# Side-chain substitutions in a nanobody against a heavy metal-associated domain protein

The target is a heavy metal-associated domain protein from Prevotellaceae.

Target sequence: MKKMVLALAALLCMGAANAKTVKTTFEVNGNCENMCKPTIEKAAQRVPGVVSAKWNVKTHQLSLVYNDTQTSPEKVQKAIAAKGYDAGKVRATDAAYNSLHKCCQYKRK

The binder is a nanobody of 115 residues, with this starting sequence: QLQLVESGGGLVQAGGSMRLSCAASRNIDDFDLGWHRQAPGKQRELVAKIIDDIPGYADSVKGRFTISRDNTKNTVYLQMNSLKVEDTAVYYCAAVPREDMILYWGQGTQVTVSS

Folding the sequences together gives this model.
């Protein structure tokens, strides 16, 4: 009885799809236009469900337009961090950060 | 302001091909572009995109769909080959100017793939 009620409630909650393409902004560390910006943007842009991504080197803000049922800011942050750049609350591993070119190795917090 | 108008949808047999068009009301040179679809009872999904002139595809359509654009005609295309019944959906054109990142939608065009 409890399993059947829980399953029915979950099914009803999953029924209506109001998928949204939404805009958000989060911090991505990096220090240069020439190497950091293309790497950060391409890492974000290749994530399935990302519609547009733009990183500003002066503000360190990544503007993201994405489909919220295909991806999330956290998934995009993880993709960027895998390239060695700290993104939002996601810290790149020391190995990934240290693999950046020296000119891209910004001072970490 | 930008208006987007899709066309080219209709009925097609499985294994067939179809080309969708999206006419923009102004120049789209500096826009990121995409095609989304919504099947009955499903959530809308991004299936093809052009960001900084680099195309990208969802795994479900990779190798079968091709997004392109003709900036002289302010038009975005979706070439759909090897169509499957599961490709049946309303297809929406989307555009995002990189300057202000405002998302614009078309009205949608129905694609129906029959077995």
């Amino acid at each position: 009885m409890k399993k059947m009620v829980l399953a029915l409630a979950a099914l009803l909650c999953m029924g209506a799809a109001n998928a949204k393409t939404v805009k958000t902004t989060f911090e991505v560390n990096g220090n240069c236009e020439n190497m950091c910006k293309p790497t950060i943007e391409k890492a974000a842009q290749r994530v399935p469900g990302v519609v547009s991504a733009k990183w500003n080197v002066k503000t360190h803000q990544l503007s993201l337009v994405y489909n919220d049922t295909q991806t999330s800011p956290e998934k995009v942050q993880k993709a960027i961090a895998a390239k060695g750049y700290d993104a939002g609350k996601v810290r790149a591993t020391d190995a990934a950060y240290n693999s950046l070119h020296k000119c891209c190795q910004y001072k970490r917090k | 302001q930008l208006q987007l108008v899709e066309s080219g949808g209709g009925l097609v047999q499985a294994g067939g091909s179809m080309r969708l068009s999206c006419a923009a009301s102004r120049n789209i040179d500096d826009f990121d572009l995409g095609w989304h679809r919504q099947a009955p009872g499903k959530q809308r999904e991004l299936v093809a995109k052009i960001i900084d002139d680099i195309p990208g595809y969802a795994d479900s359509v990779k190798g079968r769909f091709t997004i392109s654009r003709d900036n002289t005609k302010n038009t975005v295309y979706l070439q759909m080959n090897s169509l499957k019944v599961e490709d049946t959906a309303v297809y929406y054109c989307a555009a995002v100017p990189r300057e202000d990142m405002i998302l614009y939608w078309g009205q949608g065009t129905q694609v129906t793939v029959s077995s």

Numbering is sequential along each chain and follows no antibody scheme. The target site comprises a helix carrying Glu41, Lys42, Gln45 and Arg46, a loop leading into the strand from Val51 to Lys54, and neighboring strands and loops. The nanobody meets it with its three binding loops (CDR1, CDR2 and CDR3) and part of its framework.

None of these binders has been made or assayed, so all structures and binding effects are predictions. Each design is built on and compared with the best so far, called the template.

1. Changing aspartate 32 to tyrosine and isoleucine 51 to threonine likely disfavors complex formation strongly. In the template, Asp32 of CDR1 hydrogen-bonds to target Ser52, and Ile51 of CDR2 rests against target Gln45 and Val51. Threonine offers less nonpolar surface, which may matter, but the variant cannot be placed reliably on the target.

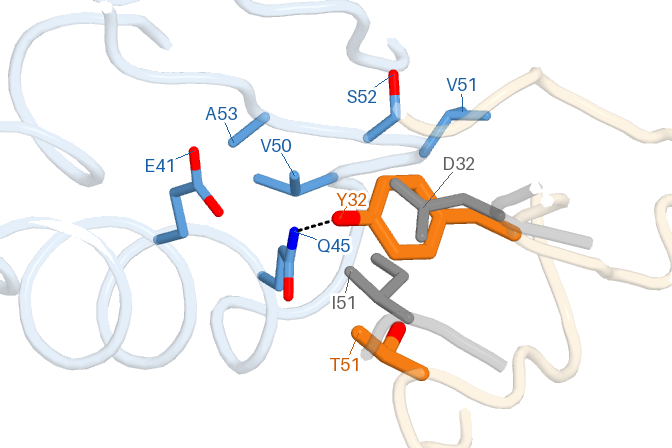
Aspartate 32 to tyrosine and isoleucine 51 to threonine near target Gln45, Val51 and Ser52, with old side chains gray, new ones orange and target residues blue. The close-ups each come from a single predicted structure, whose polar contacts are dashed; some don't hold up in repeat predictions, and the text doesn't count them.

2. With glycine 56 to tyrosine and leucine 103 to isoleucine, predicted affinity declines steeply from the template. Gly56 of CDR2 has no consistent target contact, while Leu103 of CDR3 lies against target Thr21. No dependable complex emerges, so lost glycine flexibility and awkward isoleucine branching are only possible causes.

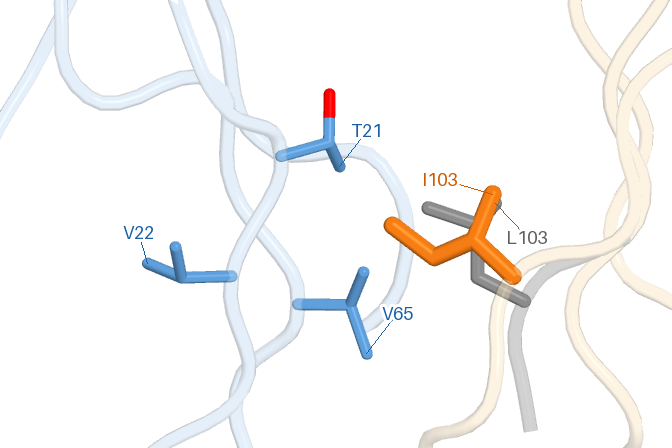
Leucine 103 to isoleucine, overlaid on the template pose near target Thr21 and Val65.

3. For isoleucine 51 to leucine with leucine 103 to tyrosine, predicted binding is much lower. The first substitution reshapes the side chain touching target Gln45 and Val51, and the second replaces the partner of target Thr21 with a bulky ring. The variant's position is too uncertain to show which matters.

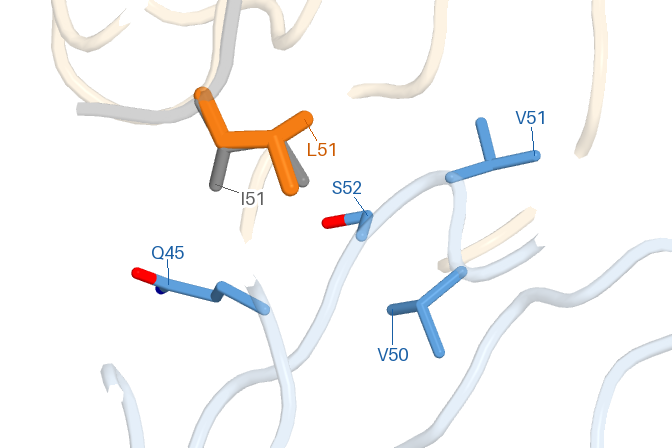
Isoleucine 51 to leucine, overlaid on the template pose near target Gln45 and Val51.

4. Changing aspartate 32 to tyrosine and isoleucine 51 to phenylalanine likely favors complex formation. Tyr32 lies against target Gln45 and Ser52 and hydrogen-bonds to the backbone of target Ala53, while Phe51 only grazes target Gln45. Binder Asp52 is no longer near the like charge of target Glu41, though CDR3 loses contacts with target Lys23. Design 1 differs only at position 51, so phenylalanine outperforms threonine in this setting. This design becomes the template.

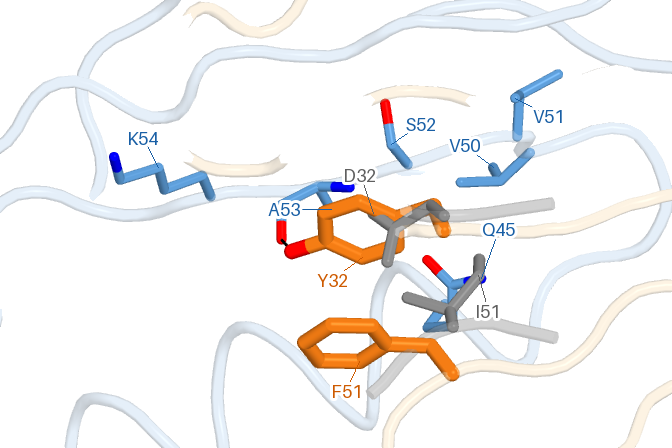
Aspartate 32 to tyrosine and isoleucine 51 to phenylalanine near target Gln45, Ser52 and Ala53.

5. With tyrosine 32 to aspartate and proline 97 to aspartate, predicted affinity improves over the template. Asp32 regains its hydrogen bond to target Ser52, and neither residue at CDR3 position 97 holds a target contact. The flanking Val96 now reaches target Val65, Arg98 bonds to the backbone of target Ala53, and Phe51 settles against target Gln45. Removing proline may let CDR3 adjust, although the two effects cannot be separated. Both substitutions carry forward.

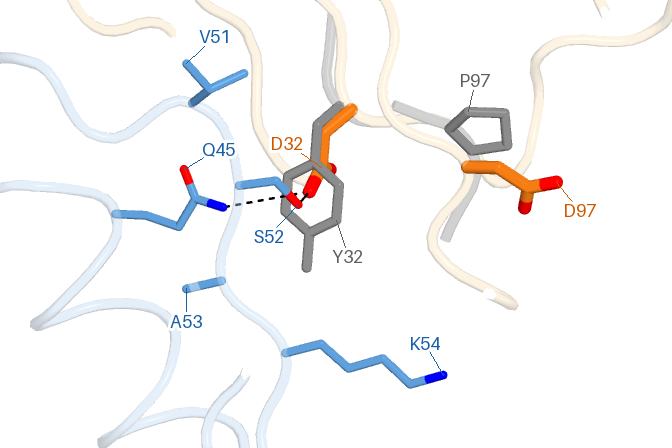
Tyrosine 32 to aspartate and proline 97 to aspartate near target Ser52, Ala53 and Lys54.

6. For phenylalanine 51 to histidine with aspartate 100 to glutamate, computed binding is lower. His51 still meets target Gln45, and Glu100 keeps a main-chain hydrogen bond to target Lys23. The cost may lie elsewhere: binder Lys49 loses its bond to the backbone of target Val47, and binder Arg98 its salt bridge to target Glu41.

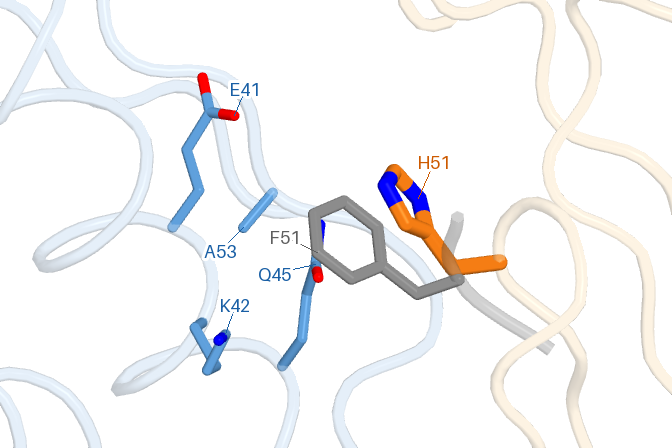
Phenylalanine 51 to histidine near target Glu41 and Gln45.

7. Changing isoleucine 54 to leucine and arginine 98 to histidine likely disfavors complex formation. Leu54 of CDR2 makes fuller contact with target Lys42. However, Arg98 forms a salt bridge to target Glu41 and backbone-mediated hydrogen bonds with target Ala53 and Lys54, whereas His98 merely leans on that lysine. Shorter and mostly neutral, histidine seems unable to replace this network.

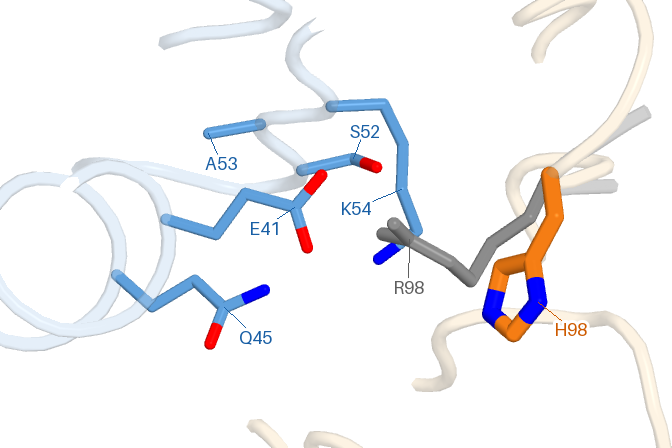
Arginine 98 to histidine near target Glu41, Ala53 and Lys54.

8. With aspartate 32 to proline and arginine 98 to glycine, predicted affinity falls far below the template's. Proline cannot reproduce the side-chain hydrogen bond to target Ser52, and glycine has no charge to offer target Glu41. Both could also alter loop shape, but the model gives no trustworthy arrangement to inspect.

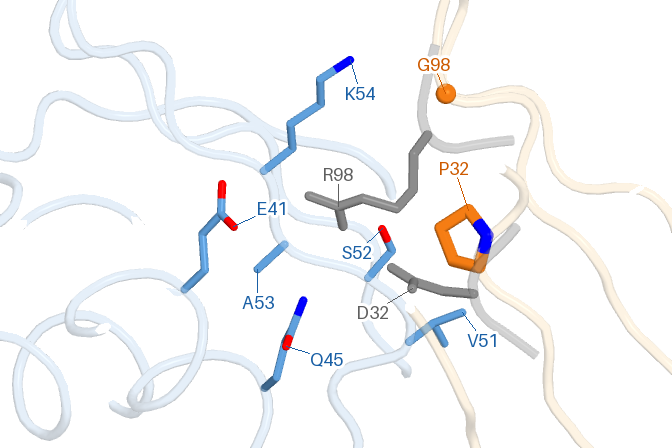
Arginine 98 to glycine and aspartate 32 to proline near target Glu41 and Ser52.

9. For lysine 49 to isoleucine with arginine 98 to glycine, expected binding is much lower, and the complex is poorly defined. Lys49 of CDR2 hydrogen-bonds to the backbone of target Gln45, Val47 and Val50, which a hydrocarbon side chain cannot do. Because Arg98 also goes, the lysine's own contribution remains unclear.

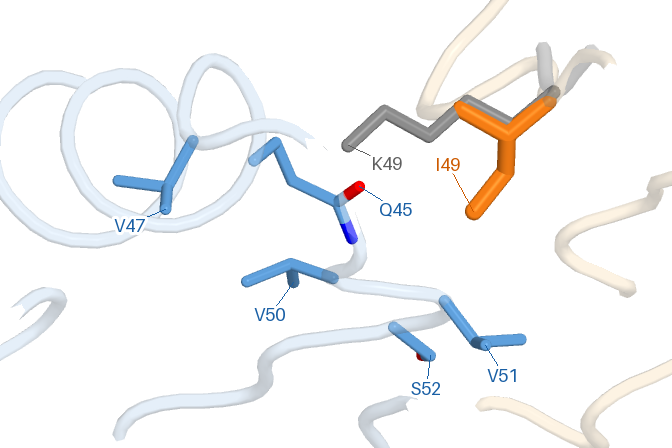
Lysine 49 to isoleucine, overlaid on the template pose near target Gln45, Val47 and Val50.

10. Changing aspartate 32 to phenylalanine and phenylalanine 51 to aspartate likely disfavors complex formation strongly. Phe32 touches target Ser52 without a hydrogen bond, and Asp51 scarcely reaches target Gln45. Binder Arg98 also loses its salt bridge. A short carboxylate plausibly suits position 51 poorly, offering little packing surface in the vicinity of acidic target Glu41.

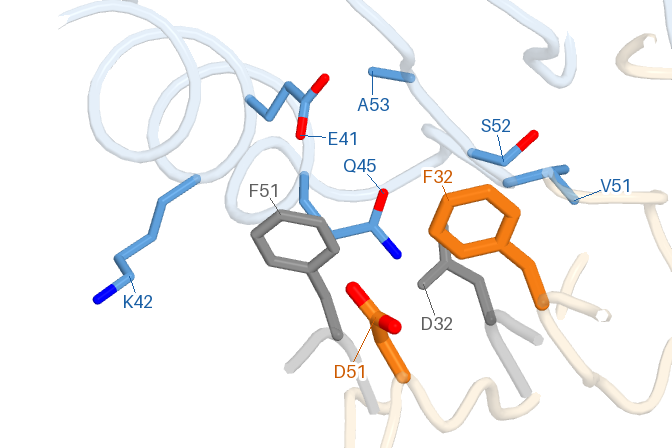
Aspartate 32 to phenylalanine and phenylalanine 51 to aspartate near target Glu41, Gln45 and Ser52.

11. With aspartate 32 to serine and phenylalanine 51 to tyrosine, modelled affinity declines sharply. Ser32 keeps the hydrogen bond to target Ser52 but loses the packing, while Tyr51 stays against target Gln45. The nanobody shifts, and its Arg98 loses both target Glu41 and Ala53, which may explain why modest chemical changes cost so much.

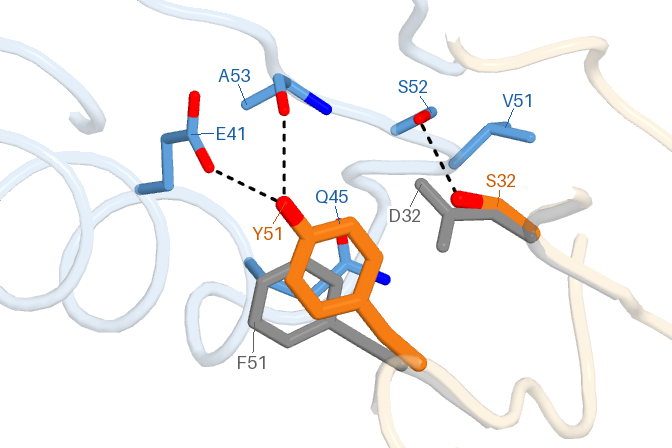
Phenylalanine 51 to tyrosine and aspartate 32 to serine near target Gln45 and Ser52, with the template overlaid on the new pose.

12. For valine 96 to leucine with arginine 98 to lysine, predicted binding is much lower. Val96 sits against target Ser52 and Val65, where leucine may be too large. Lysine preserves the charge of Arg98 but lacks the flat guanidinium group that can engage several partners. Both explanations are tentative, since no reliable docking results.

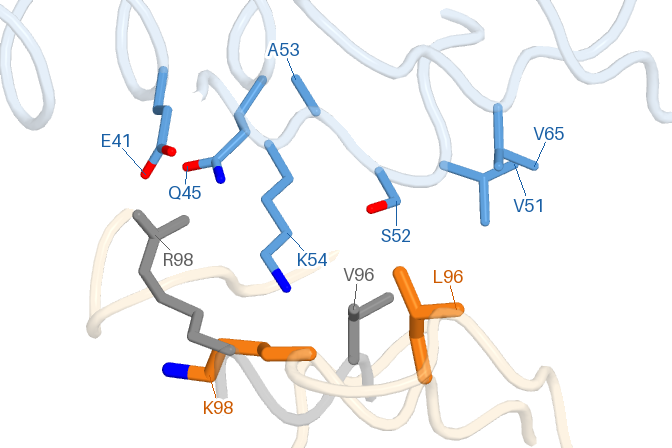
Arginine 98 to lysine and valine 96 to leucine near target Glu41, Ser52 and Val65.

13. Changing phenylalanine 51 to glutamine and methionine 101 to tyrosine likely disfavors complex formation strongly. The flexible Met101 of CDR3 nestles among target Lys23, Ser52, Ala53, Lys54 and Ser63, where a rigid ring may not fit. Glutamine also puts a polar amide in place of the ring facing target Gln45. The new contacts cannot be assigned with confidence.

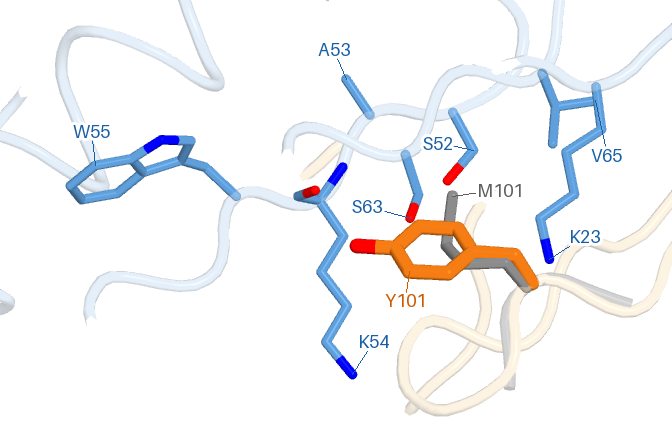
Methionine 101 to tyrosine, overlaid on the template pose near target Lys23, Lys54 and Ser63.

14. With aspartate 32 to glycine and arginine 98 to leucine, computed affinity drops far below the template's. The substitutions remove the polar groups that engage target Ser52 and Glu41. The binding geometry is unresolved, but the result suggests that nonpolar bulk at position 98 cannot make up for these losses.

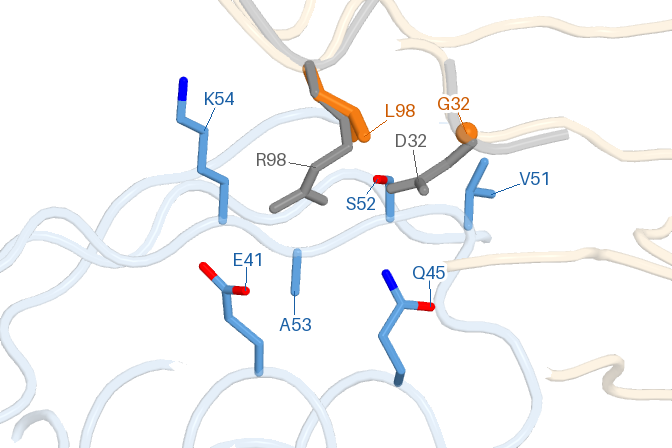
Arginine 98 to leucine and aspartate 32 to glycine near target Glu41 and Ser52.

15. For phenylalanine 51 to leucine with isoleucine 54 to glutamate, predicted binding is higher. Leu51 keeps the contact with target Gln45 and adds target Val50 and Val51. Whereas Ile54 only brushes target Lys42, Glu54 lies along target Arg46 and forms a salt bridge with it. Nonpolar fit and charge pairing may both contribute, and both substitutions enter the template. Leucine's presence here suggests that Tyr103 is the likelier liability in design 3.

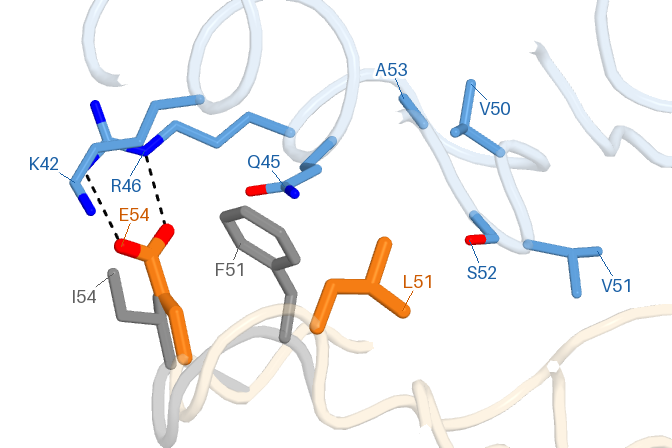
Phenylalanine 51 to leucine and isoleucine 54 to glutamate near target Arg46, Val50 and Val51.

16. Changing leucine 51 to valine and glutamate 99 to aspartate likely disfavors complex formation strongly. The shorter valine still meets target Gln45 but no longer reaches target Val50 or Val51. Either acid at CDR3 position 99 only skims target Lys54, so the lost nonpolar packing is the more evident explanation.

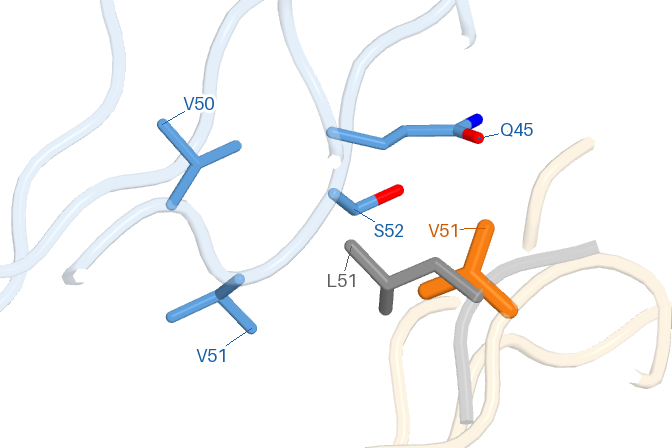
Leucine 51 to valine near target Gln45, Val50 and Val51.

17. With leucine 51 to tyrosine and arginine 98 to tyrosine, predicted affinity declines steeply. Both rings touch and hydrogen-bond to target Glu41, and Tyr51 also bonds to the backbone of target Ala53. These additions apparently fail to repay the loss of the Arg98 salt bridge and of leucine's packing against target Val50 and Val51.

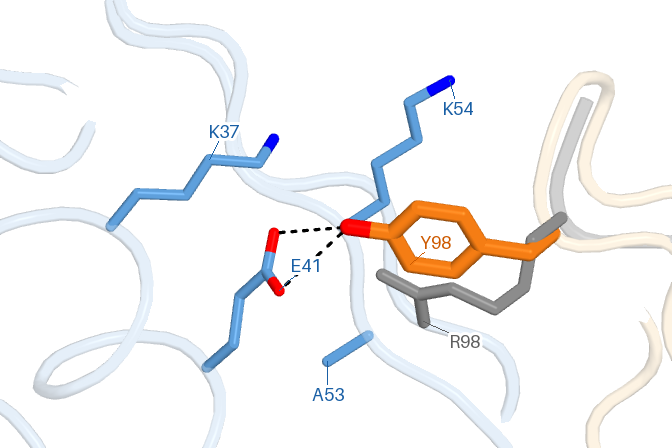
Arginine 98 to tyrosine near target Glu41 and Lys54, with the template overlaid on the new pose.

18. For lysine 49 to threonine with leucine 51 to methionine, predicted binding is about steady, and the template is retained. Thr49 gives up lysine's hydrogen bonds to the target backbone and just grazes target Val50, while Met51 keeps contact with target Gln45 and Val51. The lysine's bonds may do little more than offset the cost of shedding water, or methionine may compensate.

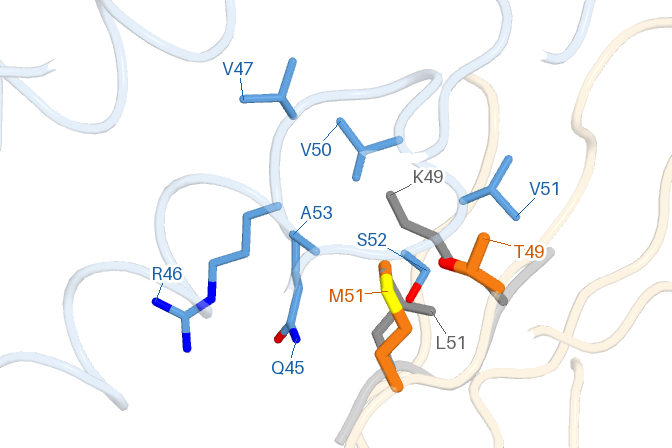
Leucine 51 to methionine and lysine 49 to threonine near target Gln45, Val50 and Val51.

19. Changing aspartate 32 to asparagine and aspartate 52 to asparagine likely disfavors complex formation. Asn52 removes a like charge near target Glu41 and hydrogen-bonds to target Gln45, while Asn32 keeps the bond to target Ser52 without the packing. However, binder Arg98 loses its links to target Glu41, Ala53 and Lys54, which plausibly outweighs the local gain.

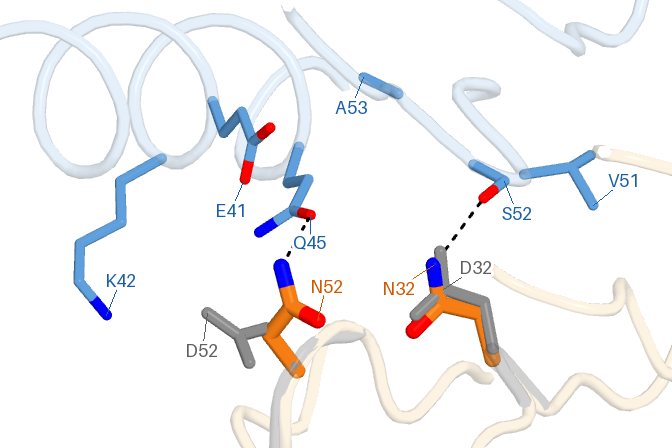
Aspartates 32 and 52 to asparagine near target Glu41, Gln45 and Ser52.

Design 15 is the best of the series, with a confidently modelled interface and far better predicted binding than the start. It carries isoleucine 51 to leucine, isoleucine 54 to glutamate and proline 97 to aspartate.

Final sequence: QLQLVESGGGLVQAGGSMRLSCAASRNIDDFDLGWHRQAPGKQRELVAKILDDEPGYADSVKGRFTISRDNTKNTVYLQMNSLKVEDTAVYYCAAVDREDMILYWGQGTQVTVSS

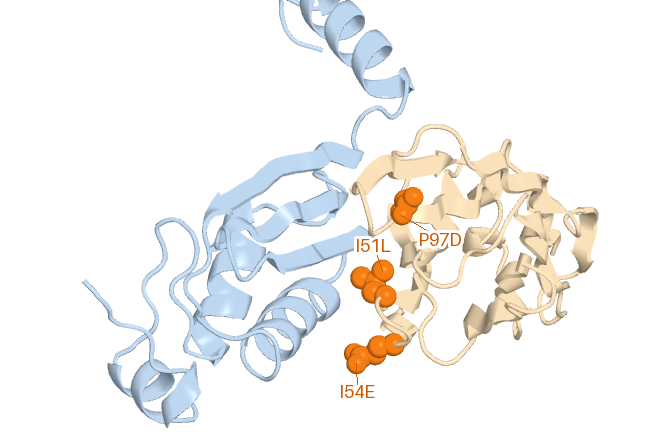
The final complex, with the target pale blue, the binder pale orange and side chains that differ from the start as orange spheres.

The predictions favor a binder that pairs with charges on the target helix and fits closely against the adjoining loop and strand. Because substitutions come in pairs, most single-position preferences are inferences. Binder Glu54 complements target Arg46, and binder Arg98 links target Glu41 to the strand. At binder position 51, the favored side chain is nonpolar and reaches the target valines, as leucine does, with methionine a possible alternative.

The favored binder also keeps Asp32 and compact Val96 against target Ser52, flexible Met101 across the strands, and Leu103 against target Thr21. Its framework residues Gln43, Arg44, Leu46 and Trp105 add contacts that are never varied, Asp97 may act indirectly, and Lys49 appears replaceable in at least one setting. The predictions disfavor designs with short or polar side chains at binder position 51, or tyrosine at 101 or 103. Most consistently, they disfavor replacing Arg98 or making changes elsewhere that break its salt bridge.